Mutating a minibinder against a Paracoccaceae cupin

The target is a cupin from Paracoccaceae: MLWKNVSFNEITGQGSYLMIMSPGTKCNPHRHNGDEEFFIVEGDLQDNDGHIYVAGEFVSLAAGSEHFSVSPSGCKLVVTQRGLETNYRHGEWAPK

The starting binder is: PPKREVYFQIERYFSLRDDDGEELERLYRRALRRLDDDTGDTAELAVILAILFANGRFSDLRER

Backbone model:
């Protein structure tokens, strides 16, 4: 997983960054403590509920939401966070 | 309660690469200056960054 900081502040969890996920890369289960927005530049991202985000989509995930995701074919995206993420350990999270 | 909202698809921005390269560069520089002013529209910035990213303008990504 590759990234580039644009304006992201790691202390507050606010700002934007660029990201490349290689094929099969998983973002482990986590909770968004602020809204998270992202734009799929290229490729795809599959959410744990089966929804697939594709290139050209602008998406907003609500504060308080929890998920994991996988990029089966890899993707490029722009991410803007408005709060820190809380990451869950392996086996400590299940869909509600 | 909805976990996500999907607002729009921006296929036209990816197809405007012909003569618009200099205009996109001006918009990018303007968007970066707006980051310093705290008045930027974050959705507009994300779209501009995405267009520039798709056109190879960021080659310095690193492992996290």

All structures and outcomes here are computed rather than measured, so read each effect on binding as a prediction.

The first mutant puts isoleucine in place of the binder's Ala50, in helix 3. Predicted target engagement falls relative to the starting design, which remains the reference, meaning the best design so far. Neither version settles into a reliable position on the target, so contacts cannot explain the difference.

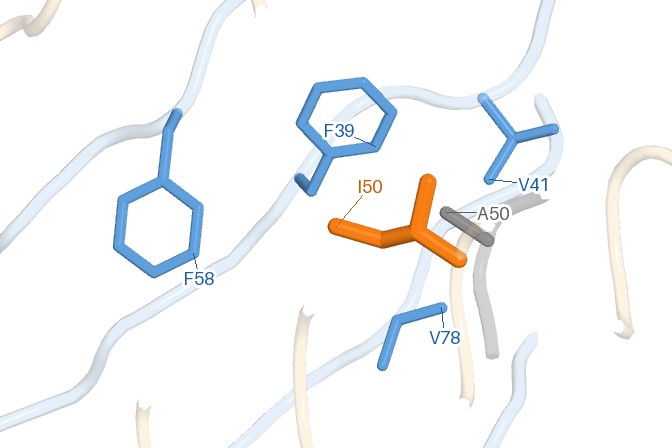
Isoleucine (new, orange) in place of Ala50 (old, gray), with target Phe39, Val41, Phe58 and Val78 (blue). Throughout, dashed lines are the polar contacts of just the one model drawn; some don't hold up in repeat predictions, and the text doesn't count them.

For tyrosine in place of Ala43, also in helix 3, the call is that predicted binding goes up, and this mutant becomes the reference. The binder now has a credible placement, with Tyr43 against target Phe58. A larger side chain plausibly covers that aromatic ring as alanine cannot.

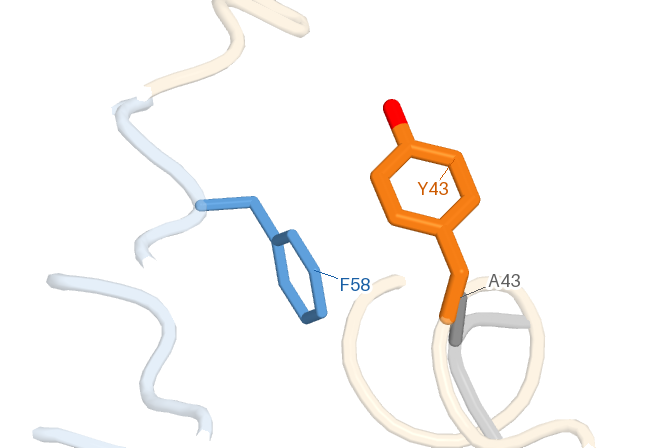
Tyrosine in place of Ala43, with target Phe58.

Next come tyrosine in place of Phe8, phenylalanine in place of Tyr13, lysine in place of Arg17 and phenylalanine in place of Tyr43. Computed against the reference, the outcome is negative, and the mutations are dropped. In helix 1, Phe13 still meets target Phe39 but lacks the hydroxyl that bonded to the backbone of target Val41. Binder position 8 loosens against target Glu57, position 17 loses a marginal contact, and position 43 stays on target Phe58. The missing hydrogen bond is one possible cause.

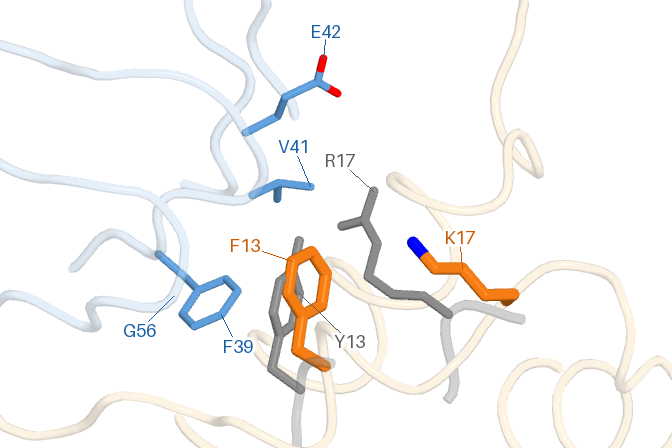
Phenylalanine in place of Tyr13 and lysine in place of Arg17, with target Phe39 and Val41.

Alanine in place of Lys3, in the binder's opening loop, reduces predicted engagement, so the reference stands. The backbone hydrogen bond to target Ala62 survives, but packing on that residue disappears. A new bond to target Ser65 and packing of binder Gln9 on target Gly56 apparently do not compensate.

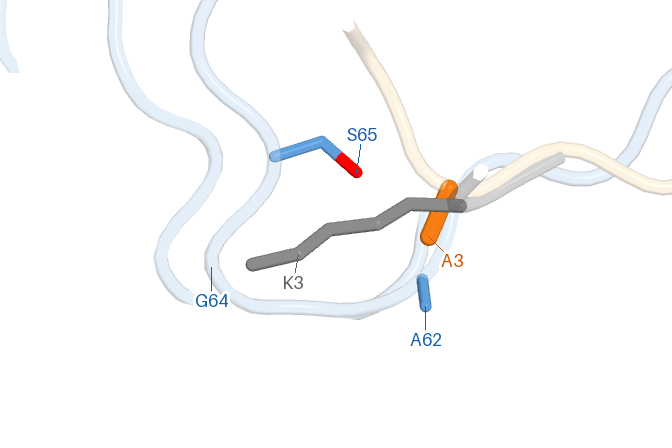
Alanine in place of Lys3, with target Ala62 and Ser65.

With lysine in place of Arg4 and alanine in place of Gln9, predicted binding is down, and neither is kept. In strand 1, lysine preserves the salt bridges to target Asp47 and Asp49 and the contacts with Tyr53, but trades target His51 for Leu61. The binder's Ala9 gains contacts with target Phe39 and Gly56. Arginine's flat guanidinium group may suit this aromatic patch better, though the mutations are not separated.

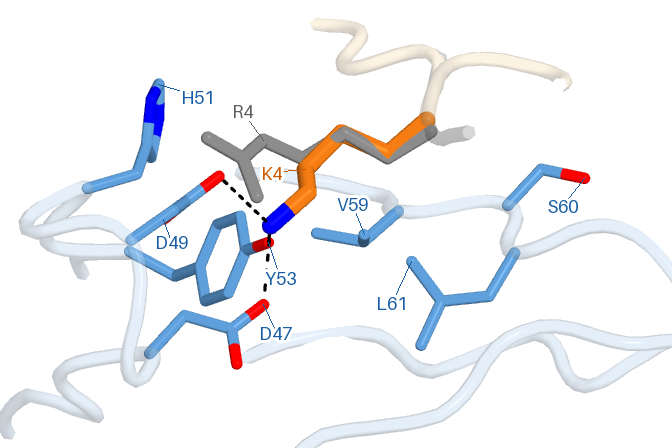
Lysine in place of Arg4, with target Asp47, Asp49, His51, Tyr53 and Leu61.

Another mutant combines leucine in place of Arg4, valine in place of Ile10, threonine in place of Val47 and methionine in place of Phe53. The computed outcome is strongly negative, and the reference holds. No dependable placement remains. Leucine cannot form arginine's salt bridges, and methionine removes a ring that lay on target Leu18, Ile20, Val41 and Lys76. Either loss could matter, whereas binder positions 10 and 47 had little or no contact to lose.

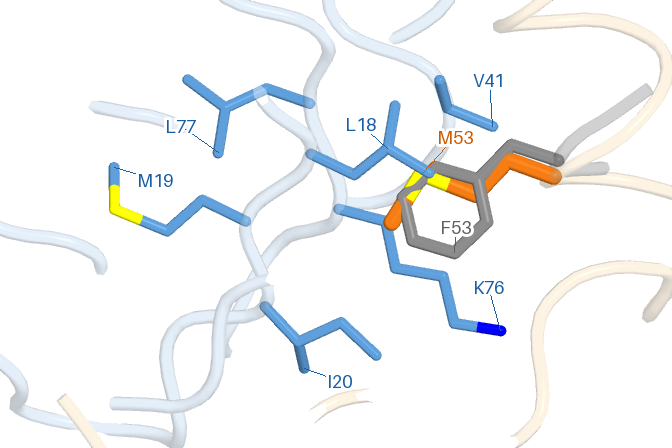
Methionine in place of Phe53, with target Leu18, Ile20, Val41 and Lys76.

Now take glutamine in place of Glu5, phenylalanine in place of Leu35, serine in place of Thr42 and tryptophan in place of Phe53. Predicted engagement improves, and all four enter the reference. In helix 2, where leucine only grazed the target, Phe35 lies against target Gln14, Gly15, Thr80 and Arg82, and nearby binder Asp38 gains a salt bridge to that arginine. Trp53 keeps phenylalanine's partners and reaches target Leu77 and Val78. Gln5 retains the backbone pairing with target Ser60, while Ser42 loses threonine's hydrogen bond to target Glu37. Broader aromatic coverage is a likely explanation, but no single mutation can be credited.

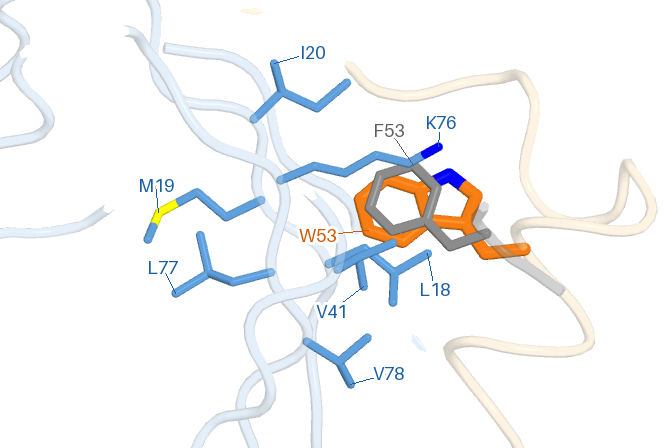
Tryptophan in place of Phe53, with target Leu18, Ile20, Leu77 and Val78.

For leucine in place of Phe35, phenylalanine in place of Leu49, methionine in place of Arg62 and histidine in place of Arg64, predicted binding is sharply down, and the set is discarded. The binder's position becomes uncertain. Losing the Phe35 ring may contribute, as may crowding where Leu49 met target Val78. The two arginines had paired with target Trp3 and Met1 through the backbone, so their replacement is harder to interpret.

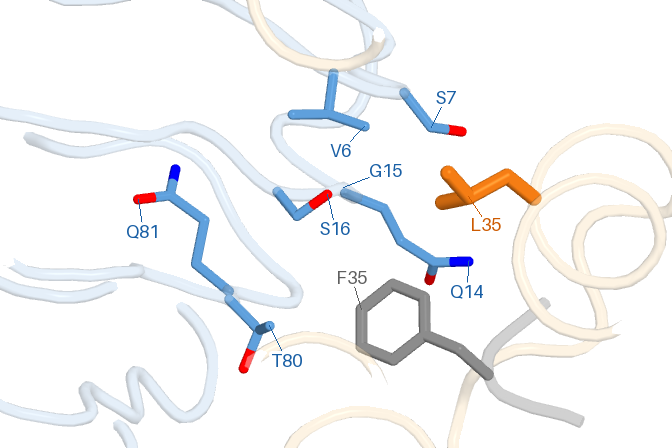
Leucine in place of Phe35, overlaid on the reference's pose, with target Gln14, Gly15 and Thr80.

Lysine in place of Arg4 with histidine in place of Ala46 computes as roughly flat for binding, leaving the reference unchanged. Alanine touched only target Phe58, whereas His46 spreads from helix 3 across target Glu37, Phe38, Phe39, Phe58, Val78 and Thr80, adding hydrogen bonds. Lys4 keeps its salt bridges but loses target His51 and Tyr53. Gains at one site may offset losses at the other.

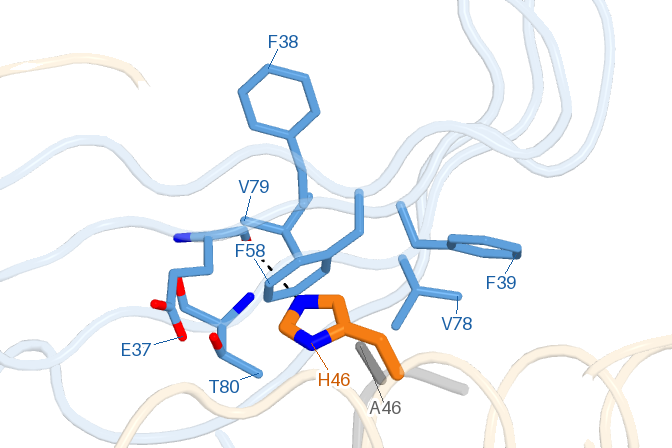
Histidine in place of Ala46, with target Glu37, Phe39, Phe58 and Thr80.

Alanine in place of Gln9 with valine in place of Ala46 improves predicted engagement, giving a new reference. Val46 extends beyond target Phe58 to Phe39 and Val78, a hydrophobic cluster that should welcome a branched nonpolar side chain. Where glutamine made no lasting contact, the loop residue Ala9 rests on target Phe39 and pairs with the backbone of target Gly56. Ala9 also appeared in a losing mutant, so it does not guarantee a gain.

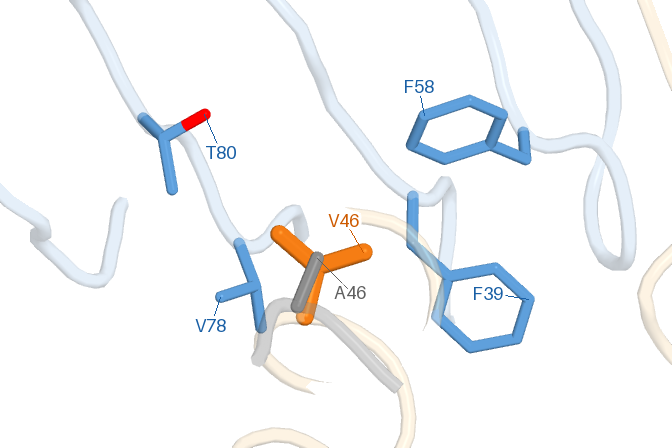
Valine in place of Ala46, with target Phe39, Phe58 and Val78.

The call for alanine in place of Val6 and lysine in place of Tyr43 is that predicted binding goes down, so both are dropped. In strand 1, the shorter Ala6 keeps target Tyr53 and Val59 but loses Glu57. Lys43 still lies on target Phe58, though its charge may suit that surface poorly, and neighboring binder Asp41 and Ser42 lose contacts.

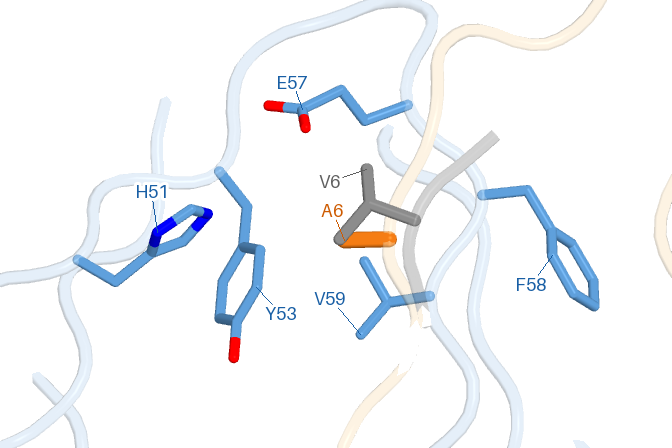
Alanine in place of Val6, with target Tyr53, Glu57 and Val59.

Computed against the reference, asparagine in place of Asp41 with leucine in place of Tyr43 is positive for binding, and both are carried forward. Each still touches target Phe58, and binder Val47 now reaches target Phe39. Removing a negative charge near target Glu37 may help, but the contacts change too little to settle the cause. Position 43 evidently need not be aromatic.

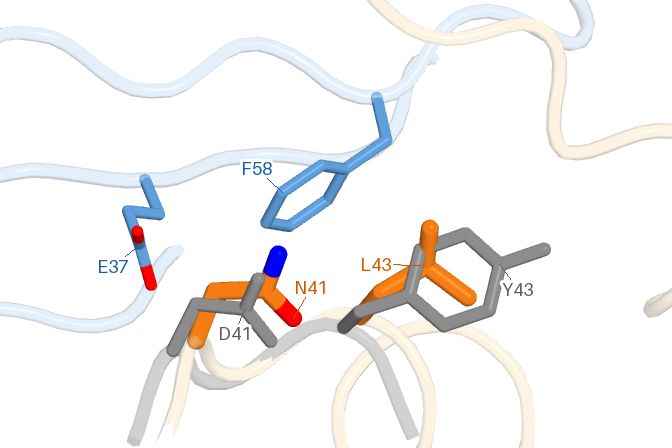
Asparagine in place of Asp41 and leucine in place of Tyr43, with target Glu37 and Phe58.

Valine in place of Ala50 with methionine in place of Glu63 reduces modeled engagement, and the reference stays. The positions keep their respective target partners, Phe39 and Leu2, but binder Phe8, Ile10 and Tyr13 all lose packing. Extra bulk at position 50 may displace them, which would fit the earlier, uncertain isoleucine result.

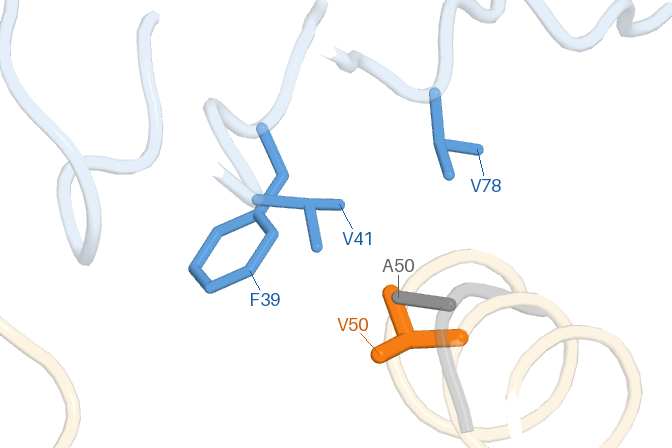
Valine in place of Ala50, with target Phe39, Val41 and Val78.

With asparagine in place of Pro2 and tryptophan in place of Asp38, both in loops, predicted binding is far down, and neither is retained. Proline's packing on target His67 dwindles to a glancing touch. Trp38 bonds to target Arg82 through its backbone but cannot replace aspartate's salt bridge. Binder Ile10 also loses its backbone pairing with target Gly56, so several losses may add up.

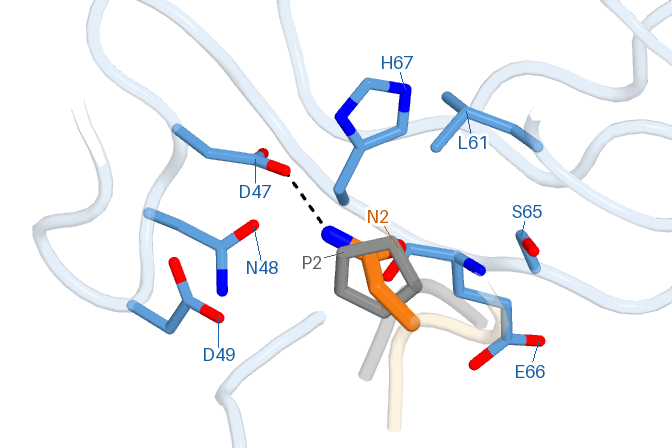
Asparagine in place of Pro2, with target Ser65, Glu66 and His67.

Consider valine in place of Arg4, glutamine in place of Asn41, threonine in place of Val47 and lysine in place of Arg64. The computed outcome is strongly negative, and the reference is unchanged. Short, uncharged Val4 abandons target Asp47, Asp49, His51 and Tyr53, and the more polar Thr47 leaves target Phe39. Gln41 and Lys64 keep the earlier partners, but backbone pairings with target Ala62 and Gly56 vanish elsewhere. Losing Arg4 is the leading suspect, although it is not tested alone.

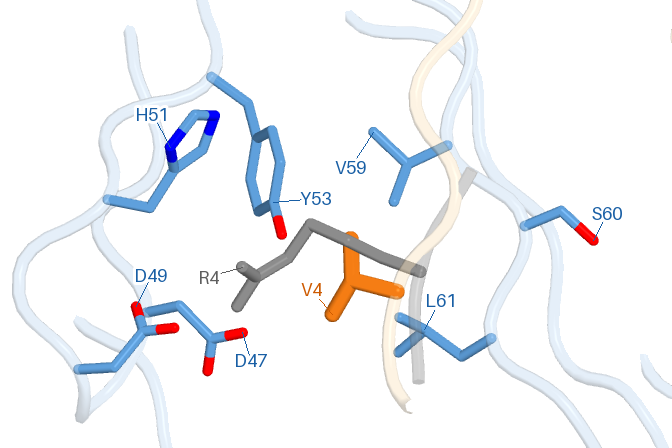
Valine in place of Arg4, with target Asp47, Asp49, His51 and Tyr53.

A further mutant has alanine in place of Lys3, isoleucine in place of Tyr7, isoleucine in place of Leu49 and tryptophan in place of the binder's Phe58. Predicted engagement improves, and it becomes the reference. Ile7 keeps the backbone pairing and packing with target Phe58, Ile49 stays on target Val78, and Trp58 covers target Lys4, Val6 and Leu18 as before. Ala3 keeps its bond to target Ala62 but not to Ser65. These similar contacts do not explain the gain. Since Ala3 alone was unfavorable earlier, the other mutations or the changed background may be responsible.

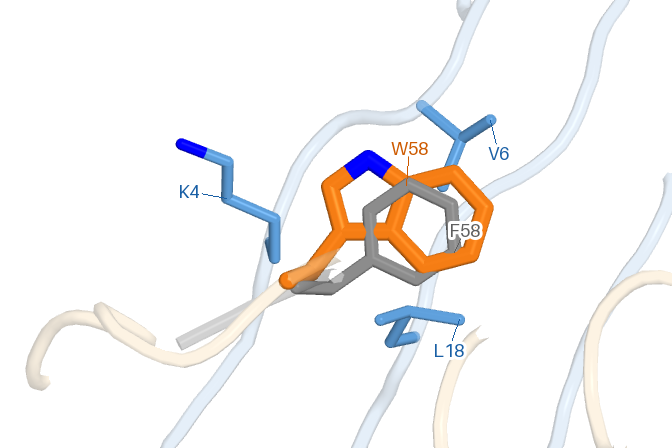
Tryptophan in place of binder Phe58, with target Lys4, Val6 and Leu18.

This mutant is the overall best, with a confidently modeled interface and far better predicted binding than the start: PPARQVIFAIERYFSLRDDDGEELERLYRRALRRFDDDTGNSLELVVIIAILWANGRWSDLRER

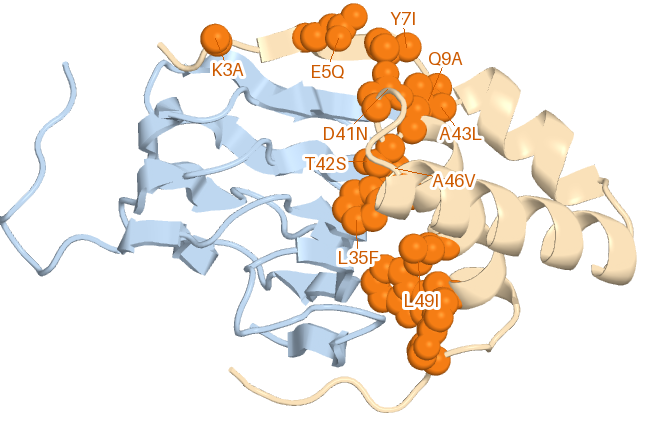
The final complex, with the target pale blue, the binder pale orange and side chains that differ from the start as orange spheres.

The predictions favor a binder whose opening segment pairs with the backbone of target Gly56, Phe58, Ser60 and Ala62, and whose tail pairs with target Met1 and Trp3. They favor complementary charges, with arginine at binder position 4 facing target Asp47 and Asp49, and aspartate at 38 facing target Arg82.

Over the target's Phe39, Phe58 and Val78, the preferred binder side chains are nonpolar and modest in size: alanine at 9 and 50, leucine at 43, valine at 46 and 47, and isoleucine at 49. Aromatic side chains suit the surrounding binder positions 13, 35, 53 and 58, while proline at 2 and valine at 6 add packing.

The predictions argue against uncharged replacements at 4 or 38, extra bulk at 50, smaller side chains at 6, 35 or 53, lysine at 43 and threonine at 47. Most of these preferences come from combined mutations, so they are firmer as a pattern than as rules for single positions.